User: The target is Regulator of G-protein signaling 1 from Otophysi, possibly just one domain, and the binder is a 68-residue minibinder.

Target sequence: TDSVLHLAFQEFLRSEYSEENILFWLACEDYKKIKNTSEMIITANRIYSEFVQVEAPRQINIDCGTRANITKNISEPNLNSFDTAQKLIFSLMARDCYPRFLKSEIYQSILRKWFDVK

Starting binder: MTKKEKDNYYIAIFYILGKADDETDPKKRKKYFRSVRKLGKKIGIDASKYPDEELGAVMLEEFLKWMN

Here is the predicted structure of the unmutated complex.
Amino acid sequence: TDSVLHLAFQEFLRSEYSEENILFWLACEDYKKIKNTSEMIITANRIYSEFVQVEAPRQINIDCGTRANITKNISEPNLNSFDTAQKLIFSLMARDCYPRFLKSEIYQSILRKWFDVK
Amino acid sequence: MTKKEKDNYYIAIFYILGKADDETDPKKRKKYFRSVRKLGKKIGIDASKYPDEELGAVMLEEFLKWMN
Repeated sequence: TDSVLHLAFQEFLRSEYSEENILFWLACEDYKKIKNTSEMIITANRIYSEFVQVEAPRQINIDCGTRANITKNISEPNLNSFDTAQKLIFSLMARDCYPRFLKSEIYQSILRKWFDVK
Repeated sequence: MTKKEKDNYYIAIFYILGKADDETDPKKRKKYFRSVRKLGKKIGIDASKYPDEELGAVMLEEFLKWMN
């Protein structure tokens, strides 16, 4: 079930060419729930290939040290493999993208409708 | 609580956080943060252990978890 606010935030991130941040964050949340070791390993490598490795198609913007540590350990991943990167990406969204979202036309149109109904 | 009702609480919370961010008067800013805490409690978020400057991050993280 979709939240109007969640869809708007995702649309804003898409318009800023930053959708990879929320997609990575959500993928890491699902990853940490995995119980089956084979599924965990497969998923870790998918997250690495899609978001982390050099030239990943949806590469997240993290420092080279964090990327290198993930790369070094990807052959034997665990449920914590992406924790540092996930925290960094959340901090980026909370510090940079989210305040800009609150001032965006996408969000302001939601507020206008909300105030009009109320 | 319906999803629409919870969505409305988050809209209000983020609106007030935006007002607090723009507010230069520390007394008015503190009042905004108290309102955020009260609204958060209505949707099950106990923010009492967090300082005011962390409330934005706390509410955003809870919002993202709720929608996952």

What is the site like?

Model: It is mostly helical and largely hydrophobic. Binder helix 1 lies against target Leu5, Tyr98, Tyr107 and Trp114, while helix 3 covers target His6, Trp25 and Phe90. All structures and outcomes here are computed, not measured. The starting design is the current lead, and each variant is built on whichever design leads at the time.

User: Would the Y15W, E61D, F63E variant outcompete the current lead for the target?

Model: No, it is predicted to lose badly. In the lead, binder Tyr15 rests on target Leu111 and Phe115, Glu61 on target Phe90, and Phe63 on target Leu5 and His6. The variant cannot be placed reliably. Trading Phe63's ring for a charge may cost hydrophobic packing, but any of the edits could contribute.

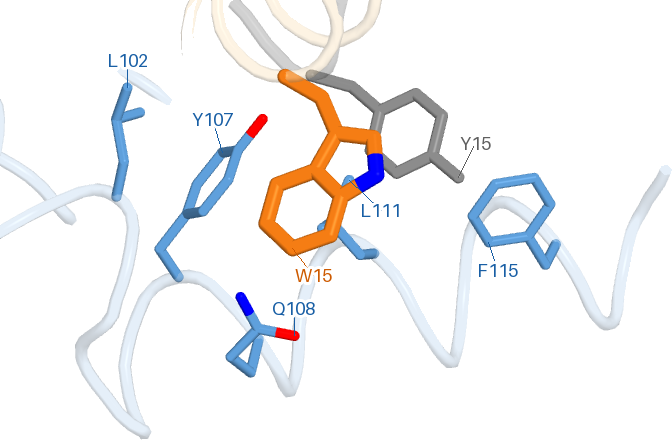
Y15W overlaid on the earlier pose near target Leu111 and Phe115, with the old side chain gray, the new one orange and target residues blue. These views use one predicted model apiece and draw its polar contacts as dashes; the text counts only contacts that most of the models share.

User: Briefly: I11Q, L60F, M67L and binding?

Model: They impair predicted binding. Binder Ile11 normally touches target Ile110 and Trp114, Leu60 fits against target Phe90, Ala94 and Tyr98, and Met67 meets target Ser3 and His6. The new arrangement is uncertain, though glutamine may be too polar and phenylalanine too bulky.

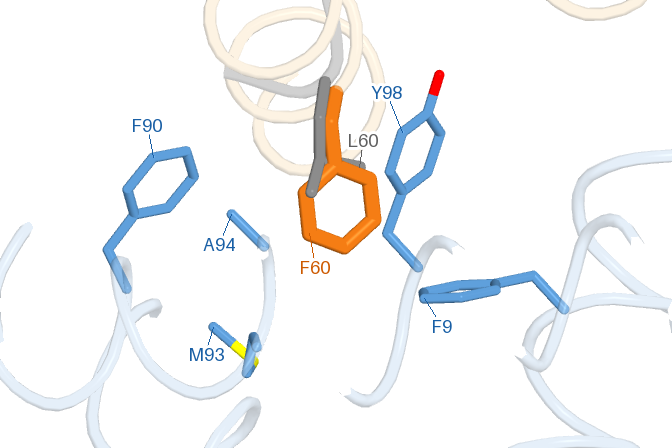
L60F beside target Phe90, Ala94 and Tyr98.

User: Rate K3R, D7N, K65E: helps, hurts, or neutral?

Model: Hurts severely, by prediction. In the lead, binder Lys3 touches target Thr1, Asp7 hydrogen-bonds to target Ser3, and Lys65 grazes target Trp25 and Glu29. Binder Glu65 might repel that glutamate, but without a dependable pose this is conjecture.

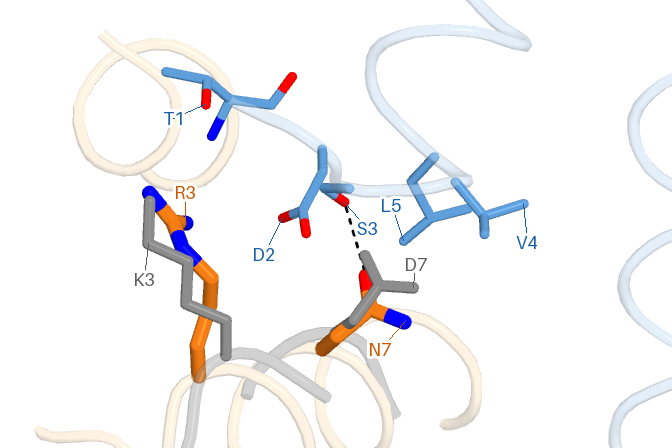
D7N and K3R near target Thr1, Asp2 and Ser3.

User: Would Y10T, F14H, Y15F strengthen the binder's grip?

Model: No, predicted binding stays roughly where it was, so the lead is unchanged. Binder Thr10 contacts target Leu5, which Tyr10 only brushed. His14 gives up Phe14's contact with target Leu5 but hydrogen-bonds to target Tyr98. Binder Phe15 keeps Tyr15's contacts, suggesting that the hydroxyl is dispensable.

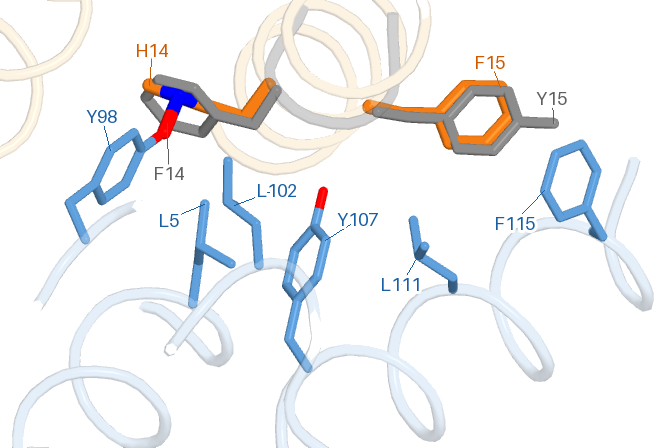
Y15F and F14H among target Leu5, Tyr98, Leu111 and Phe115.

User: Would N8M, I11Y, M67H outcompete the current lead?

Model: No, it is expected to fall far behind, and its placement is unresolved. Methionine cannot reproduce binder Asn8's hydrogen bond to target Trp114, and tyrosine may crowd Ile11's space beside that ring. His67 also replaces a flexible contact with target Ser3 and His6, so the cause stays open.

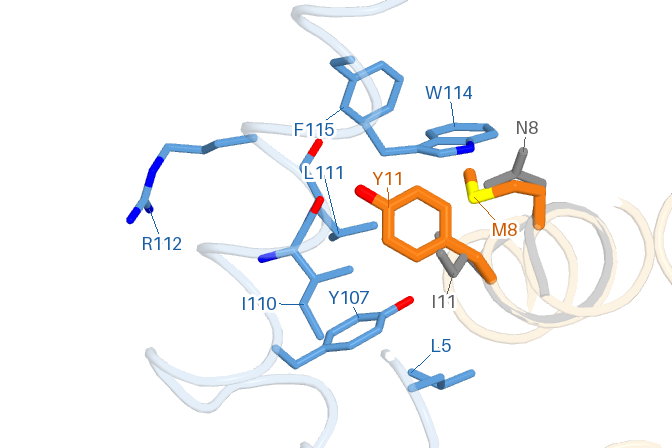
I11Y and N8M overlaid on the earlier pose near target Ile110 and Trp114.

User: In brief, what do D22N, L60E, F63L do to binding?

Model: They greatly impair it in the prediction, leaving no trustworthy pose. Binder Asp22 loses the charge that pairs with target Lys103, and Phe63 loses its ring beside target Leu5 and His6. Replacing Leu60 could also bury a charge against target Phe90 and Ala94, which is usually costly.

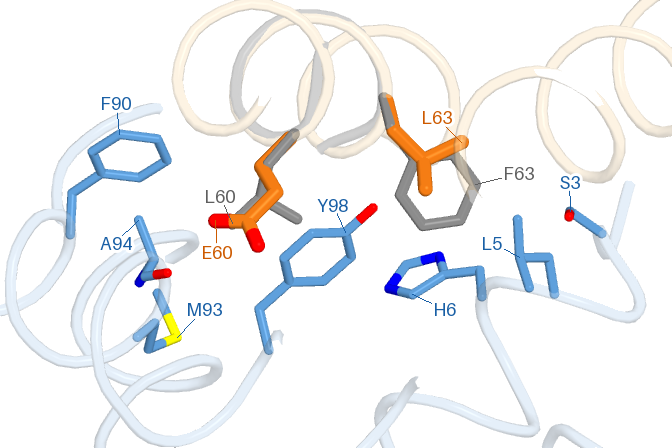
L60E and F63L overlaid on the earlier pose near target Leu5, His6, Phe90 and Ala94.

User: Do F14I, E61W, M67Q help, hurt, or make no difference?

Model: They are predicted to hurt a great deal. The edits alter binder Phe14 against target Leu5 and Tyr98, Glu61 against target Phe90, and Met67 against target His6. Isoleucine may lack the ring's reach, but the new contacts are too uncertain to tell.

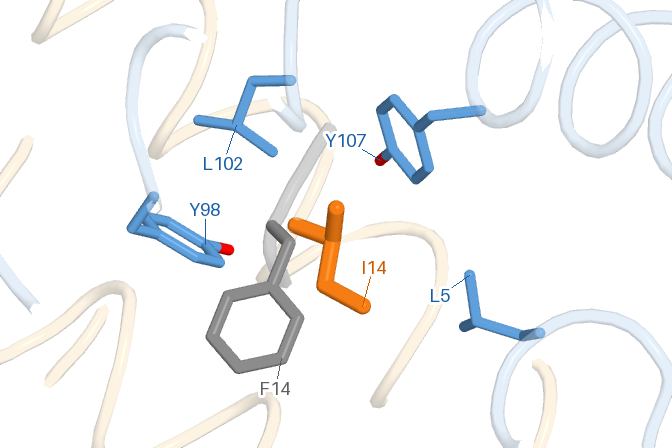
F14I beside target Leu5, Tyr98 and Leu102.

User: Would L17D, E61Y, L64M tighten the hold on the target?

Model: Yes, predicted binding strengthens greatly, and this becomes the current lead. On helix 1, Asp17 hydrogen-bonds to target Tyr98, which Leu17 scarcely reached. On helix 3, Tyr61 keeps target Phe90 and adds Trp25. Binder Met64 retains target Ile22, Trp25 and Phe90, exchanging Phe9 for Met93, while binder Leu60 picks up that Phe9. A ring and a flexible hydrophobic chain plausibly suit this aromatic patch, though no edit can take sole credit.

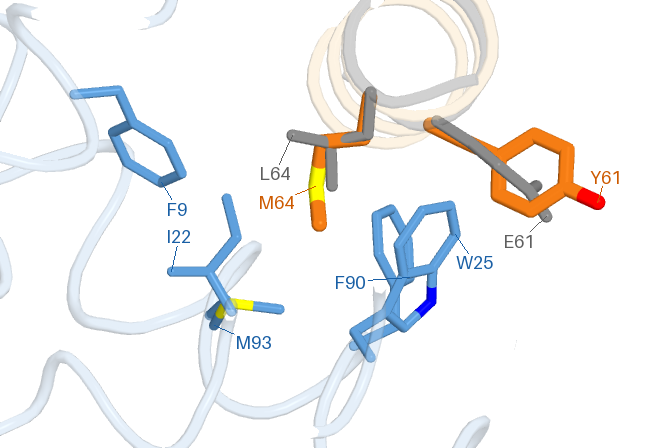
L64M and E61Y against target Ile22, Trp25, Phe90 and Met93.

User: Would I11L, F14I, N68T outcompete this new lead?

Model: No, a heavy loss is predicted. Binder Leu11 keeps Ile11's contacts and adds packing against target Tyr107 and Leu111. However, Ile14 lets go of target Leu5, and Thr68, at the binder's tail, loses Asn68's packing on target Leu26 and hydrogen bond to Asp30. Those losses may outweigh the gains.

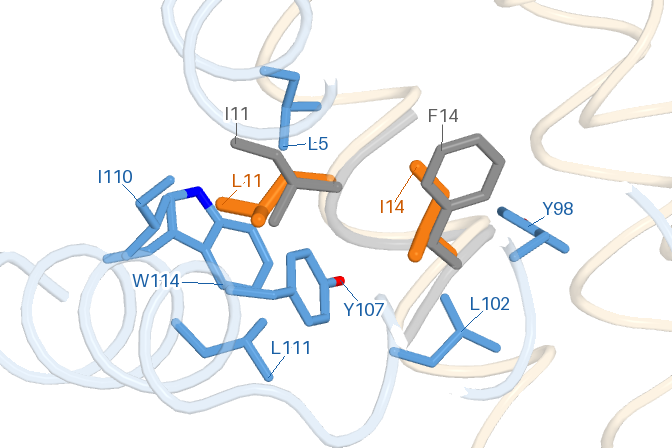
I11L and F14I among target Leu5, Tyr98, Tyr107 and Trp114.

User: Briefly: K3Q, D7L, Y61W and binding?

Model: They sharply impair modelled binding. Binder position 3 stays marginal, while Leu7 trades Asp7's hydrogen bond to target Ser3 for contact with Leu5. Trp61 adds target Ile22 and Met93, yet binder Leu60 loses target Ala94, and Ile11 loses target Leu5 and Ile110. The missing bond or the larger ring may unsettle the fit.

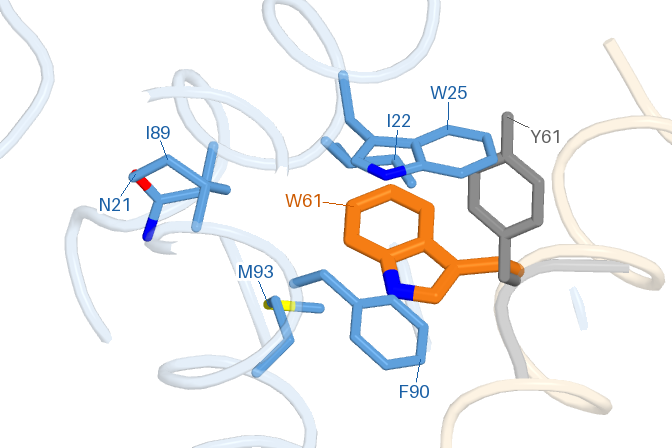
Y61W near target Trp25, Phe90 and Met93, with the old binder overlaid on the new pose.

User: Rate Y10R, F14Y, A57E: helps, hurts, or neutral?

Model: Hurts greatly, as computed. Binder Arg10 loses Tyr10's faint contact with target Leu5, and Glu57 sets a charge where alanine met target Phe90. Tyr14 keeps target Leu5 but loses Tyr98, Leu102 and Tyr107, perhaps because its hydroxyl fits poorly. Binder Asp7 also detaches from target Ser3.

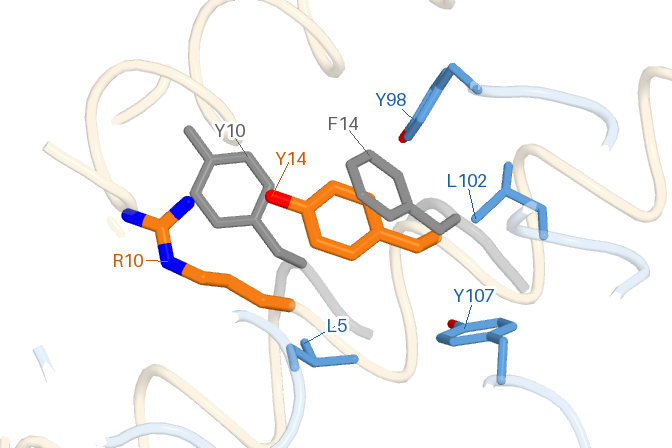
F14Y and Y10R near target Leu5, Tyr98, Leu102 and Tyr107.

User: Would D17L, A57S, N68D strengthen the grip?

Model: No, the predicted grip is much weaker. Binder Leu17 forfeits the hydrogen bond to target Tyr98, and Ser57 only skims target Phe90. Asp68 gains a salt bridge to target Lys33 but sits near target Asp30, formerly Asn68's hydrogen-bond partner, so repulsion may offset that gain.

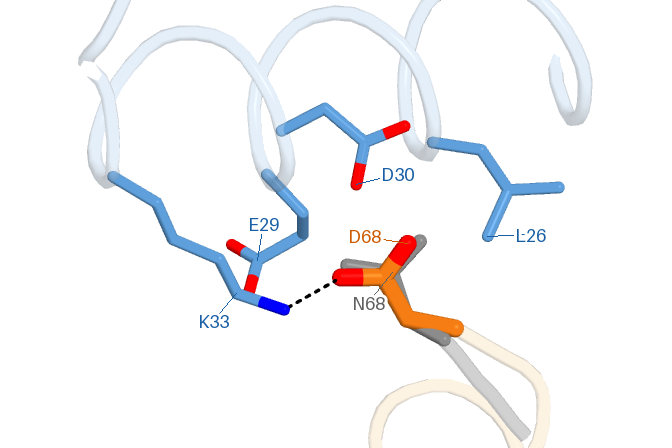
N68D beside target Leu26, Asp30 and Lys33.

User: Would I11E, D22E, Y61R beat the current lead to the target?

Model: No, it is predicted to lose. Binder Glu11 keeps Ile11's contacts, adding a salt bridge to target Lys113 and a hydrogen bond to Trp114. Arg61 still lies on target Trp25 and Phe90, but Glu22 drops the bridge to target Lys103. That loss, or placing charges on hydrophobic surfaces, may cost more than the new bonds repay.

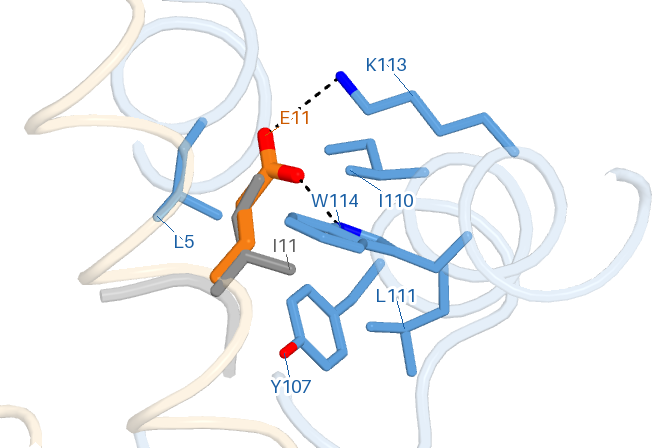
I11E beside target Ile110, Lys113 and Trp114.

User: In short, how do N8D, D17L, M64L affect binding?

Model: They are expected to impair it badly. Binder Asp8 hydrogen-bonds to target Trp114, which Asn8 only grazes in this lead. Leu17 again loses the bond to target Tyr98, Leu64 swaps target Met93 back for Phe9, and binder Asp22's salt bridge disappears. This suggests that Asp17, Met64 or both matter, although N8D clouds the comparison.

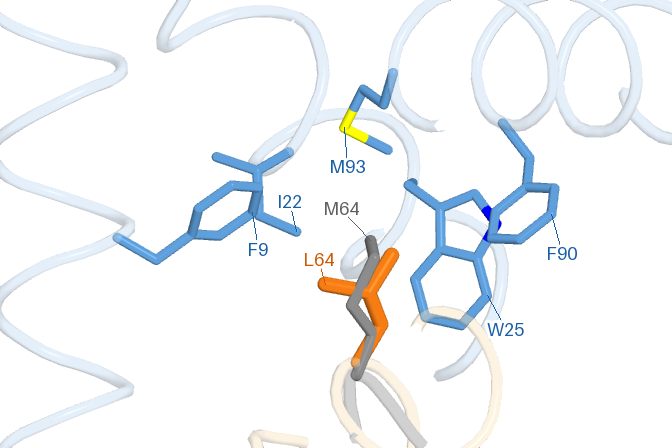
M64L among target Phe9, Trp25, Phe90 and Met93.

User: How do K3Q, D7E, D21R rate: helpful, harmful, or neutral?

Model: Helpful, by prediction, and this variant becomes the current lead. Binder Glu7 keeps Asp7's hydrogen bond to target Ser3 and also bonds to the backbone of target Val4 and Leu5, plausibly through its longer reach. Arg21 rests on target Tyr98, whereas Asp21 had no stable partner. Binder Gln3 makes no lasting contact, so the other edits are likelier contributors.

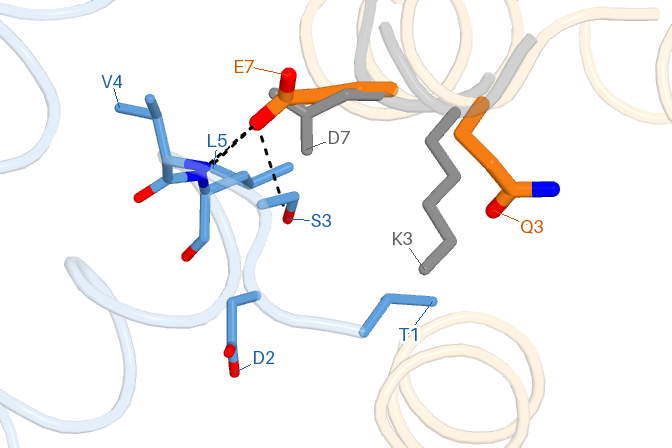
D7E and K3Q near target Ser3, Val4 and Leu5.

User: Would Q3L, Y15S, D17N strengthen how the binder grips?

Model: No, the modelled grip weakens. Binder Leu3 remains unengaged, and Asn17 preserves the hydrogen bond to target Tyr98, though binder Arg21 slips off that ring. Ser15 keeps the backbone hydrogen bond to target Tyr107 and contact with Leu111 but misses Phe115, suggesting that a large side chain is useful here.

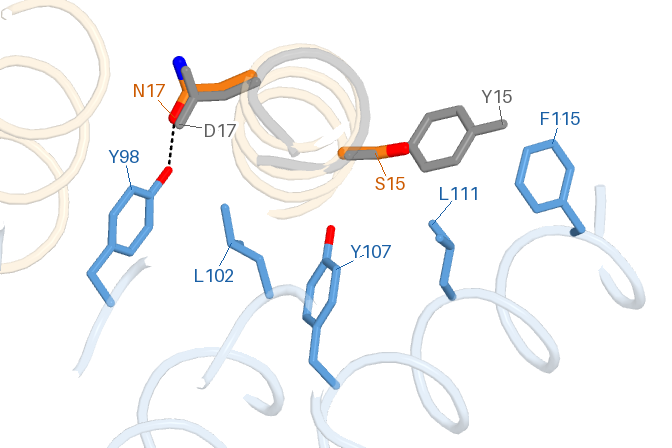
Y15S and D17N near target Tyr98, Leu111 and Phe115.

User: Which design is best overall?

Model: The one carrying K3Q, D7E, L17D, D21R, E61Y and L64M. It has a confidently modelled interface and is predicted to bind far better than the start.

Final binder: MTQKEKENYYIAIFYIDGKARDETDPKKRKKYFRSVRKLGKKIGIDASKYPDEELGAVMLYEFMKWMN

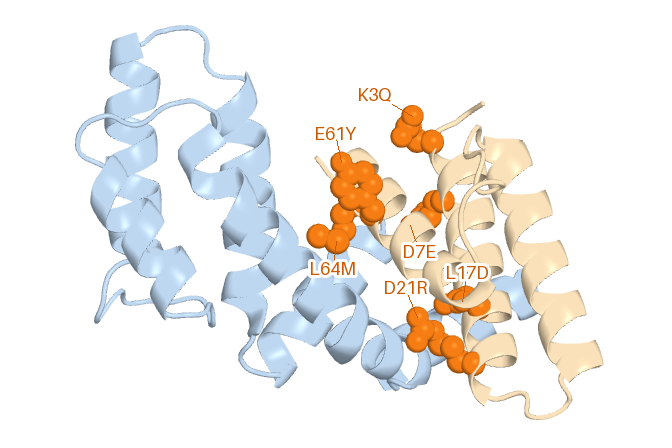
The final complex, with the target pale blue, the binder pale orange and side chains that differ from the start as orange spheres.

User: What does this target want from a binder?

Model: The predictions favor a hydrophobic core with well-placed polar groups around it, though the grouped edits make each preference an inference.

On binder helix 1, they favor Ile11 against target Ile110 and Trp114, Phe14 between target Leu5 and Tyr98, and an aromatic ring at 15 reaching target Phe115. On helix 3, they favor Leu60, Tyr61 and Met64 over the patch around target Trp25 and Phe90, with Phe63 and Met67 by target His6. Around that core, they favor Glu7 for the target's N-terminal backbone, Asp17 and Arg21 for target Tyr98, Asp22 for target Lys103, and neutral Asn68 for target Asp30.

They argue against charges at binder positions 11, 60 and 63, isoleucine or tyrosine at 14, a small side chain at 15, and an acid beside target Asp30. An added contact is no guarantee of better predicted binding when established ones are lost.